# Side-chain swaps in a nanobody against a bacterial response regulatory domain

The surface this nanobody covers lies on a bacterial response regulatory domain-containing protein. It is built from helices and neighbouring loops, with aromatic and aliphatic side chains set among charged and polar ones.

Target sequence: MSDIPKVLIADDEQTCIDFVRASLSDMPCEVLEAFDGQQALDVARKHHPQLIILDIQMPERSGFDVFVELKKDEALASVPVIMMTALGERLGLQFDEKEMGEYMGTEPEAYIDKPVDGASLKETVARLLEQAQA

Starting nanobody: QVQLQESGGGLVQPGGSLRLSCAASGSIISHNFVGWYRQAPGKQREPVAISLTAVFLKYAEPVKGRFTISRDNAQNKVYLQMNSLKPEDTAVYYCWLLDNDDNEDSWGQGTQVTVSS

The two are predicted to dock like this:
Amino acid sequence: MSDIPKVLIADDEQTCIDFVRASLSDMPCEVLEAFDGQQALDVARKHHPQLIILDIQMPERSGFDVFVELKKDEALASVPVIMMTALGERLGLQFDEKEMGEYMGTEPEAYIDKPVDGASLKETVARLLEQAQA
Amino acid sequence: QVQLQESGGGLVQPGGSLRLSCAASGSIISHNFVGWYRQAPGKQREPVAISLTAVFLKYAEPVKGRFTISRDNAQNKVYLQMNSLKPEDTAVYYCWLLDNDDNEDSWGQGTQVTVSS
């Protein structure tokens, strides 16, 4: 609690990572990056972020697999996760947090369809960081 | 590119059951998405059932409770169990795989399912 919170963005596309950094640029947080699902797990285990923004379509491990692994890890299970992806449009399906929770045993804290409004992303991140610190 | 081959289609009466099978020539690995789409005459191809993980299975509303997707990564196979079939289920059913490493789709050639009395 003595340092600014760390936010991990896991996405294999630099453009999405840059968008997240820009959206959070006036917040007091440190942004960590991961470019595939395995790297997301490695960075989370090493740096213990206070929030994780997780894309679903990534090399090596999908965001769904990463989410399950995060929640199995006692040190990371309480870290809020935002699932942020274009997958719904890609597949012609709609997703939400409750549906994911029914299948995965734990709901993500938010599910955001890309493209996302930067102000909306910032608001969601700020809310979840405040809740995690409470 | 993964090659996909469907089987198990055919003619069935309303209320009947069919099991579709899809054999893949490449690896169906756990982080890839696999599933079934269908296309009825004069309609766009639509999702039916998609396996996002071994446990996160997504179904289109018209088939919920009647269809069950499953996958066998060790044998490189995907299945669609179709129960309580209706005439509205008549379509060509396509096996589908999304490779999350390169974001490329693979499609089978399709298998016809006809539900008719």

Residues are numbered sequentially along each chain, not by an antibody convention. All structures and outcomes here are computed predictions, and none has been checked by experiment. Each step makes one swap in the binder and compares the result with the current lead, the best design up to that point.

## Trp96→Tyr

Trp96, in the binder's CDR3, rests against the target's Leu91. Under Trp96→Tyr, predicted binding is better, and the variant becomes the current lead. Tyrosine meets the same leucine, so the contacts do not explain the gain; the smaller ring may simply fit more easily.

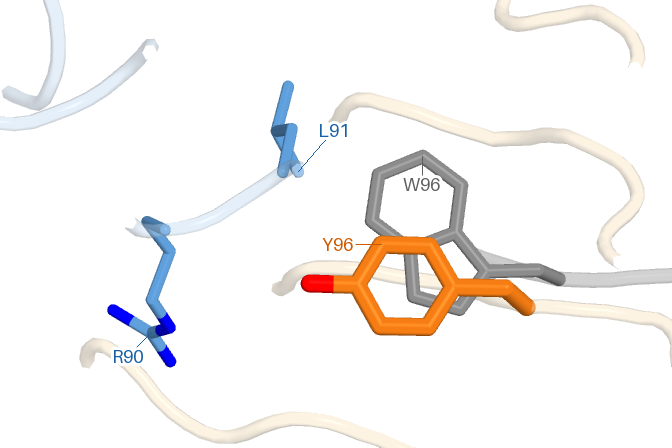
Trp96→Tyr beside the target's Arg90 and Leu91, with the old side chain gray, the new one orange and target residues blue. Here and below, any dashes link polar atoms that lie close in one sampled model; only those that persist from model to model count as bonds in the text.

## Asp105→Tyr

Asp105 of CDR3 forms a salt bridge with the target's Arg90. Under Asp105→Tyr, the interface is expected to become far weaker, and the aspartate stays. The variant cannot be placed reliably on the target, so its contacts are unknown. Losing the negative charge opposite the arginine is a plausible cause, as is the added bulk.

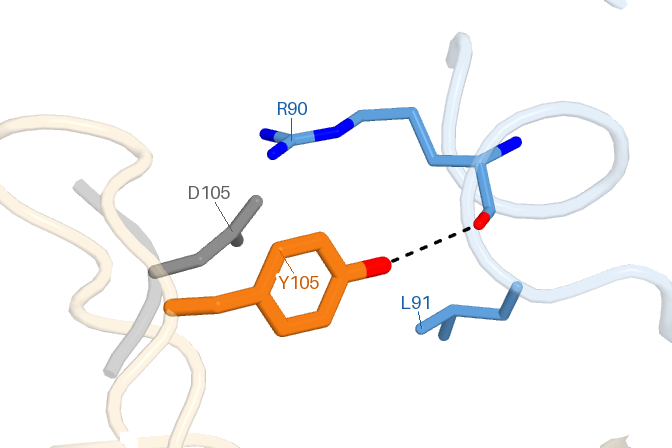
Asp105→Tyr near the target's Arg90 and Leu91.

## Phe56→Met

Phe56, in CDR2, lies among the target's Phe64, Phe95, Glu99, Met100 and Tyr103. In the Phe56→Met variant, the modelled association is weaker than in the current lead, which is retained. Methionine reaches the target's Met104 but gives up Phe95 and Glu99. A flexible chain probably fills this aromatic site less well than a flat ring.

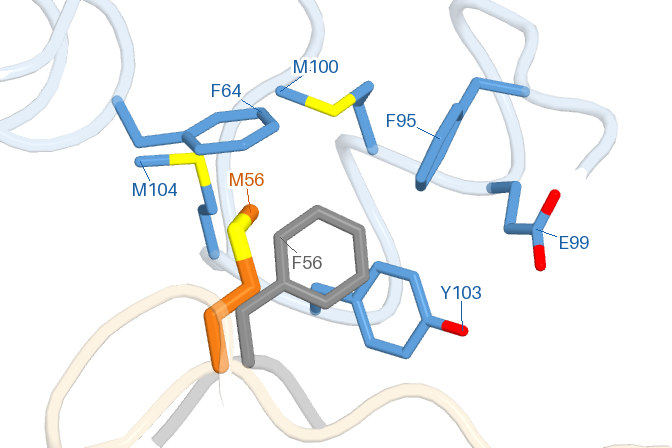
Phe56→Met with the target's Phe64, Phe95, Glu99, Met100, Tyr103 and Met104.

## Phe56→Tyr

The same phenylalanine, with the target's Glu99 beside its otherwise largely hydrophobic neighbours, is now exchanged for tyrosine. As far as predicted binding goes, Phe56→Tyr is beneficial, and it joins Tyr96 in the current lead. The ring keeps all its partners and adds a hydrogen bond to Glu99. The likely advantage is a polar contact gained at no cost in packing.

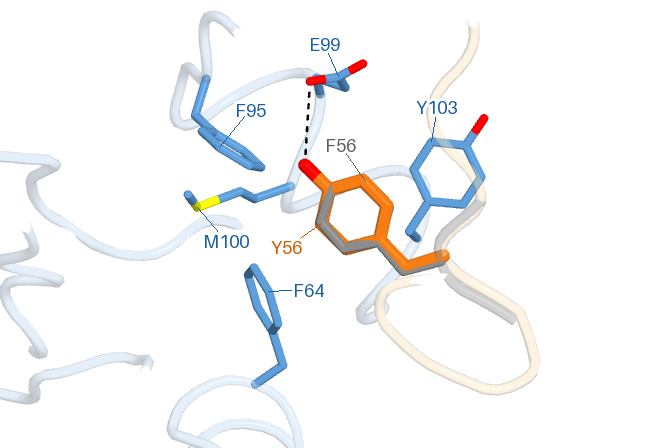
Phe56→Tyr with the target's Phe64, Phe95, Glu99, Met100 and Tyr103.

## Leu57→Gln

Leu57 of CDR2 only grazes the target's Tyr103. Introducing Leu57→Gln leaves the computed affinity about the same, and the lead is unchanged. Glutamine is equally peripheral, which probably explains the indifference. Elsewhere, the binder's Leu98 gains contact with the target's Gln57, while its Ile50 loses the target's Leu91.

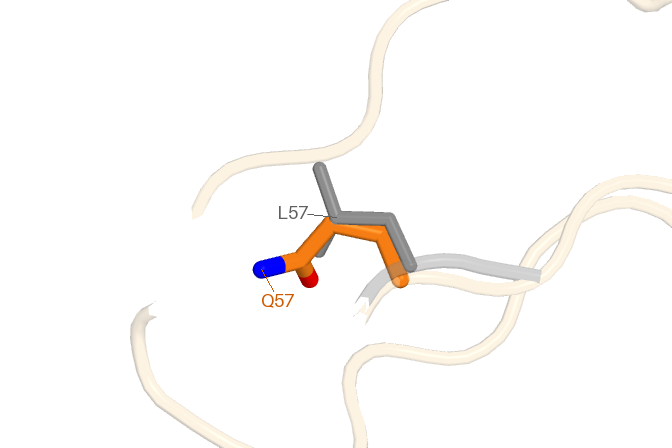
Leu57→Gln, with no target residue near enough to be drawn.

## Leu52→Asp

Leu52, also in CDR2, sits against the target's Phe64 and Phe95. Under Leu52→Asp, predicted binding is far worse, and the swap is dropped. Aspartate hydrogen-bonds to the target's Ser62 and still touches Phe64, but loses Phe95, and the binder's Phe33, Ile50 and Thr53 each lose packing too. The new bond seems poor compensation for stripping water from a charge beside aromatic rings.

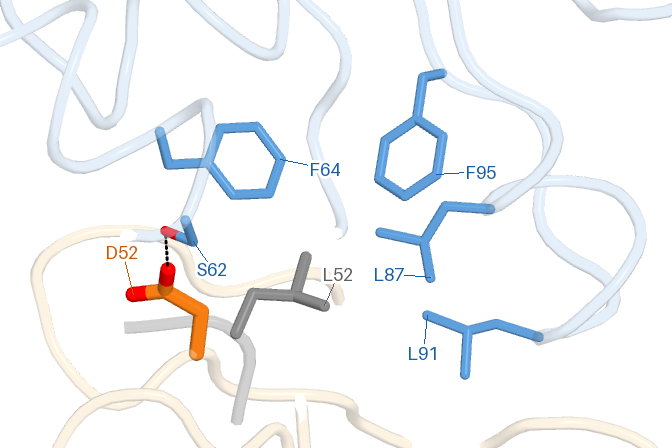
Leu52→Asp with the target's Ser62, Phe64, Leu87, Leu91 and Phe95.

## Lys58→Thr

Lys58 of CDR2 runs along the target's Leu93 and Phe95, hydrogen-bonds to the backbone of Gln94 and forms a salt bridge with Glu99. Under Lys58→Thr, the interface is expected to weaken, so lysine is kept. Threonine merely brushes Leu93 and Glu99, and the binder's Tyr56 loses its bond to that glutamate. A short, neutral side chain apparently supplies neither the reach nor the charge.

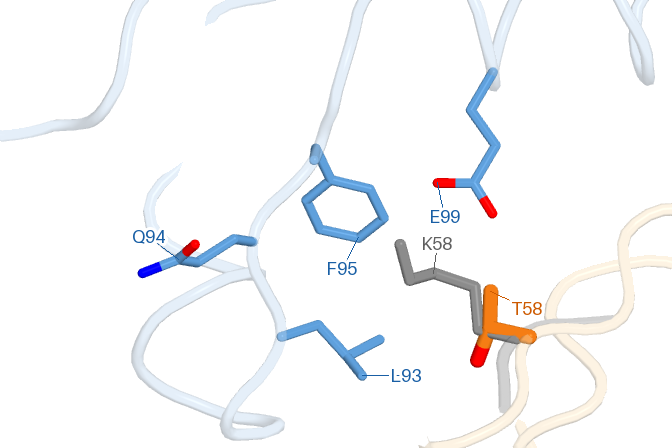
Lys58→Thr with the target's Leu93, Gln94, Phe95 and Glu99.

## Tyr96→Trp

The binder's Tyr96 leans on the target's Leu91, and this step restores the original tryptophan with Tyr56 now present. In the Tyr96→Trp variant, the predicted association is weaker than in the current lead, and tyrosine remains. Tryptophan again touches Leu91, leaving the difference unexplained, but the preference for tyrosine holds in both backgrounds.

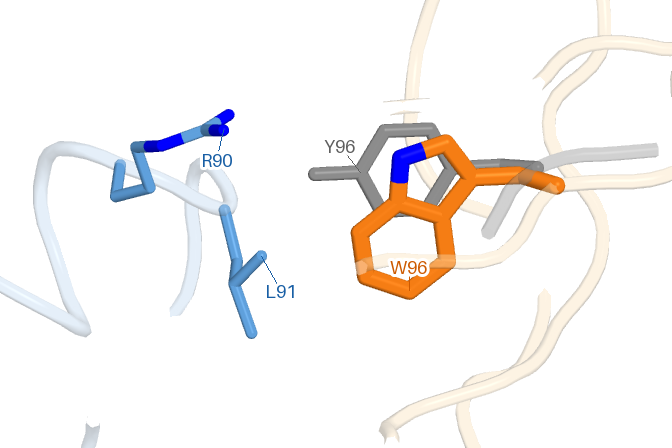
Tyr96→Trp beside the target's Arg90 and Leu91.

## Leu98→Phe

Leu98 of CDR3 lies against the target's Arg90. For modelled binding, Leu98→Phe is detrimental and is not carried forward. Phenylalanine touches both Arg90 and the target's Gln57, but the binder's Asn103 loses its hydrogen bonds to those same residues. The larger ring appears to gain packing by displacing a polar network.

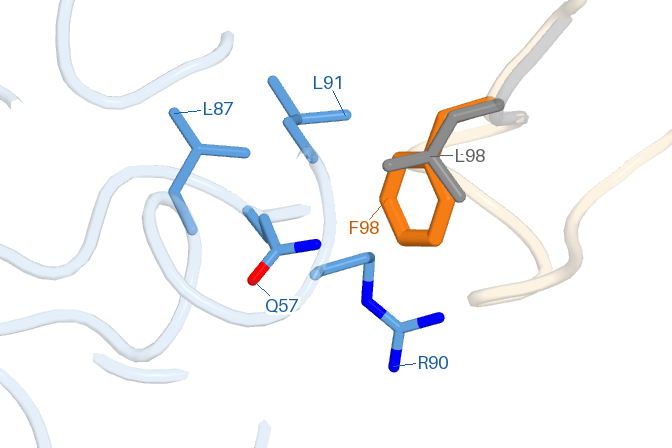
Leu98→Phe with the target's Gln57, Leu87, Arg90 and Leu91.

## Tyr56→Arg

The binder's Tyr56 contacts the target's Phe64, Phe95, Met100 and Tyr103 and hydrogen-bonds to Glu99. Introducing Tyr56→Arg sharply decreases the predicted affinity, and the lead stands. Arginine keeps Phe64 and Tyr103, bonds to the latter's backbone and forms a salt bridge with Asp65, but abandons Phe95, Glu99 and Met100. The binder's Leu52 picks up the target's Tyr103, while its His31 loses the target's Glu60 and Arg61. As with methionine, the missing aromatic ring is the likely problem.

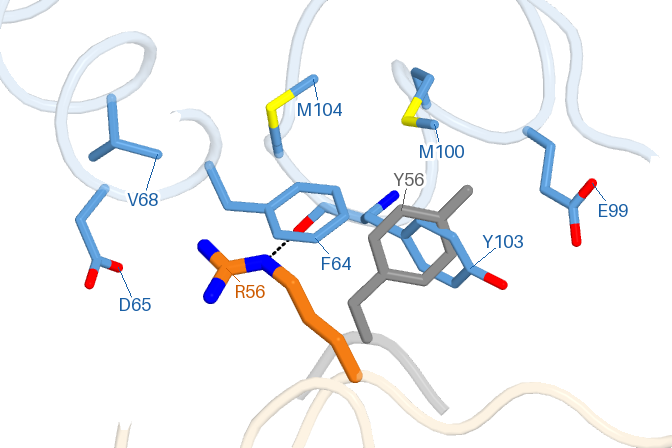
Tyr56→Arg with the target's Phe64, Asp65, Glu99, Met100 and Tyr103.

## Leu57→Ala

The binder's Leu57, in marginal contact with the target's Tyr103, is here shortened to alanine. Under Leu57→Ala, predicted binding is essentially unaffected, and leucine stays. Alanine is just as marginal, and the binder's Leu98 again picks up the target's Gln57. With glutamine also tolerated, this side chain seems to contribute little.

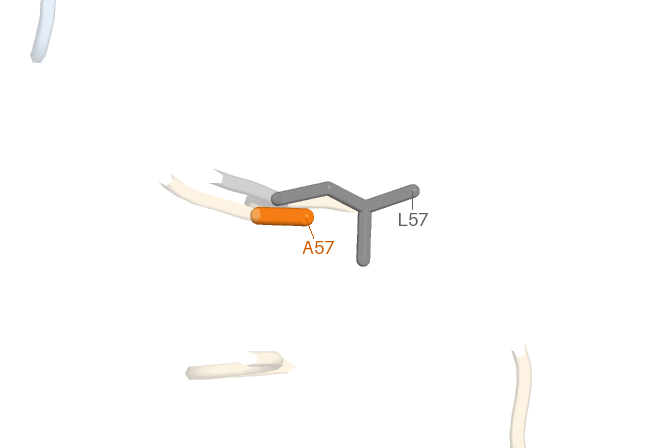
Leu57→Ala, with no target residue close enough to appear.

## Lys58→Leu

The binder's Lys58 combines packing against the target's Leu93 and Phe95 with polar bonds to Gln94 and Glu99. Under Lys58→Leu, the interface is expected to become weaker, and the swap is set aside. Leucine retains only Leu93. The binder's Tyr56 loses the target's Phe95 and its bond to Glu99, although Leu98 gains the target's Gln57. Together with threonine, this suggests that lysine both makes its own bonds and helps position Tyr56.

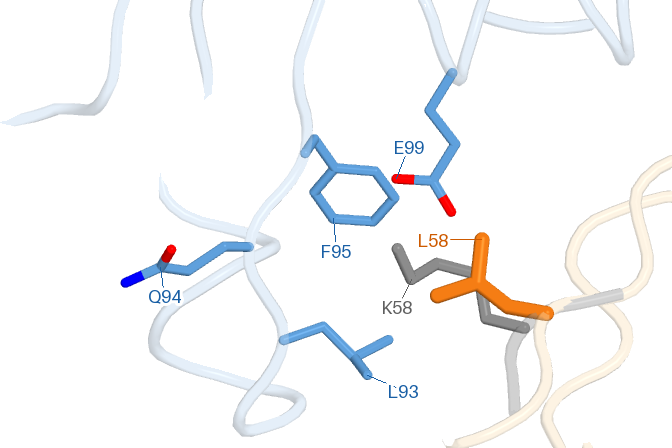
Lys58→Leu with the target's Leu93, Gln94, Phe95 and Glu99.

## His31→Asn

His31, in CDR1, touches the target's Glu60 and Arg61 and hydrogen-bonds to the Glu60 backbone. In the His31→Asn variant, the predicted association is stronger than in the current lead, which it replaces. Asparagine keeps Arg61 and bonds instead to the backbone of the target's Met58 and Ser62. Its compact amide, both donor and acceptor, probably matches this loop well. An unfavorable approach between the binder's Asp101 and the target's Glu60, both negative, also disappears.

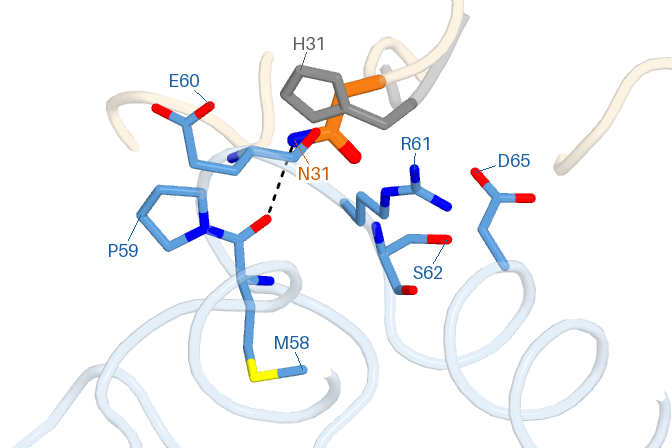
His31→Asn with the target's Met58, Pro59, Glu60, Arg61, Ser62 and Asp65.

## Ile50→Gly

Ile50 of CDR2 contacts the target's Leu91 and Leu93. In terms of computed binding, Ile50→Gly is highly detrimental, and isoleucine is retained. Glycine makes no stable contact, the binder's Asn31 no longer packs against the target's Arg61, and its Phe33 loses the target's Ser62 and Phe64. Removing the side chain probably leaves a hydrophobic gap and loosens the surrounding fit.

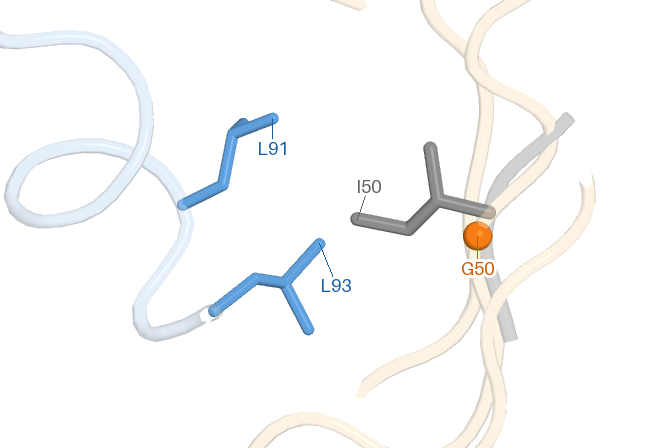
Ile50→Gly beside the target's Leu91 and Leu93.

## Phe33→Tyr

Phe33 of CDR1 nestles among the target's Ile56, Ser62, Phe64 and Leu87. Introducing Phe33→Tyr greatly lowers the predicted affinity, so the lead does not change. Tyrosine holds only Leu87, though the binder's Asn100 gains a bond to the backbone of the target's Met58. The hydroxyl that finds a partner at binder position 56 seems to have neither room nor partner here.

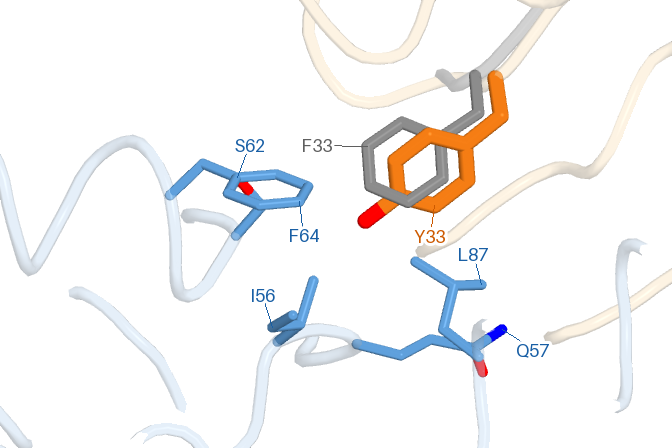
Phe33→Tyr with the target's Ile56, Gln57, Ser62, Phe64 and Leu87.

## Asn31→Lys

The binder's Asn31 bonds to the backbone of the target's Met58 and Ser62 and touches Arg61. Under Asn31→Lys, modelled binding is worse, and asparagine stays. Lysine finds no lasting contact, and the binder's Asn100 loses its hold on the target's Gln57. The long side chain probably cannot reproduce asparagine's close fit to the loop.

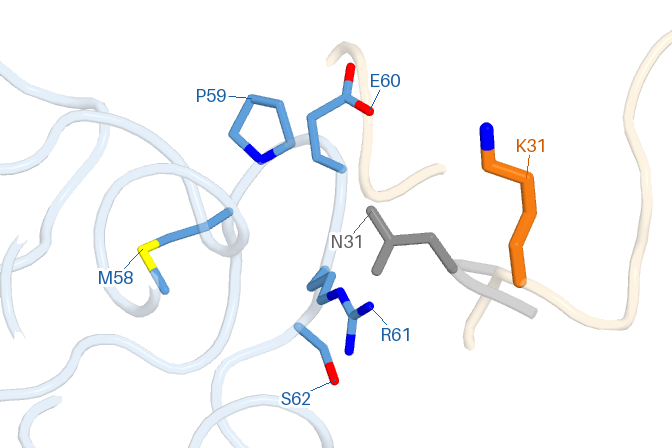
Asn31→Lys beside the target loop from Met58 to Ser62.

## Thr53→His

Thr53 of CDR2 touches the target's Phe64. Under Thr53→His, the interface is expected to be neither clearly stronger nor weaker, and threonine is kept. Histidine retains Phe64, reaches the target's Val68 and hydrogen-bonds to Asp65. The binder's Tyr56 gains the target's Met104, while Lys58 no longer packs against Glu99. The added contacts bring no evident benefit, perhaps because they are exposed to water.

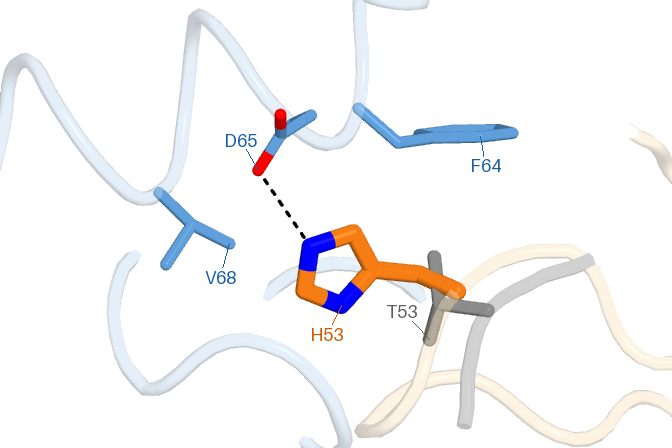
Thr53→His with the target's Phe64, Asp65 and Val68.

## Asn31→Gln

The binder's Asn31, bonded to the target backbone at Met58 and Ser62, is lengthened by one methylene group. In the Asn31→Gln variant, the predicted association is far weaker than in the current lead, and the swap is discarded. Glutamine keeps no consistent contact, the binder's Asn100 loses the target's Gln57, and its Ile50 loses Leu91. Since the amide is unchanged, length and geometry appear decisive.

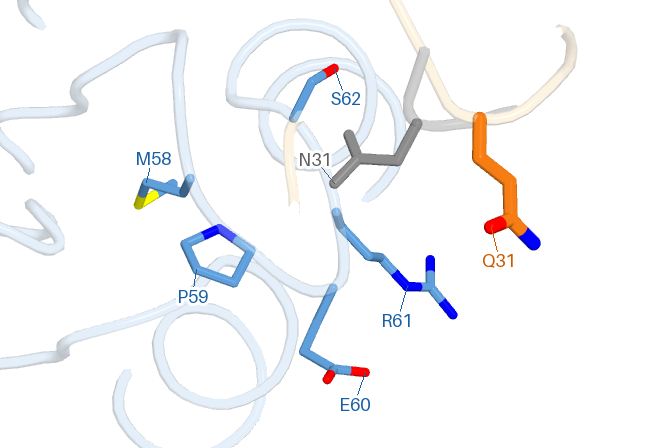
Asn31→Gln beside the target loop from Met58 to Ser62.

## The resulting design

The best design overall carries His31→Asn/Phe56→Tyr/Trp96→Tyr. It is predicted to bind far better than the starting nanobody, and its interface is modelled with confidence.

Final nanobody: QVQLQESGGGLVQPGGSLRLSCAASGSIISNNFVGWYRQAPGKQREPVAISLTAVYLKYAEPVKGRFTISRDNAQNKVYLQMNSLKPEDTAVYYCYLLDNDDNEDSWGQGTQVTVSS

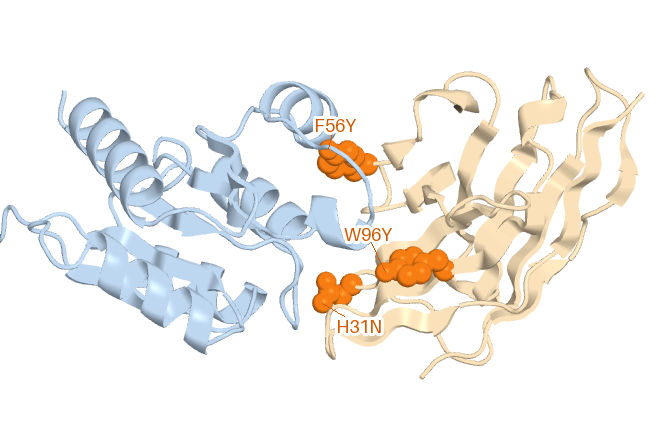
The whole final complex, with the target pale blue, the binder pale orange and the side chains that differ from the start as orange spheres.

## What the target asks of a binder

The predictions favor close nonpolar packing over the target's Phe64, Leu87, Leu91, Leu93 and Phe95, supplied by the binder's Phe33, Ile50 and Leu52. Binder position 56 does best with an aromatic ring, especially a tyrosine that can bond to the target's Glu99, and position 96 prefers tyrosine to tryptophan.

Around this patch, the favored polar groups have specific reach: Asn31 for the backbone of the target's Met58 and Ser62, Lys58 for its Gln94 backbone and Glu99, and Asp105 for its Arg90. Leu98 leaves the binder's Asn103 free to bond to the target's Gln57 and Arg90. Binder positions 53 and 57 tolerate the swaps tried.

The predictions argue against a hydroxyl at binder position 33, a cavity at 50, a negative charge at 52, a flexible chain at 56, a long side chain at 31, a ring at 98, and loss of the charges at 58 and 105. New contacts tend to be favored only when the existing packing and hydrogen bonds around them survive.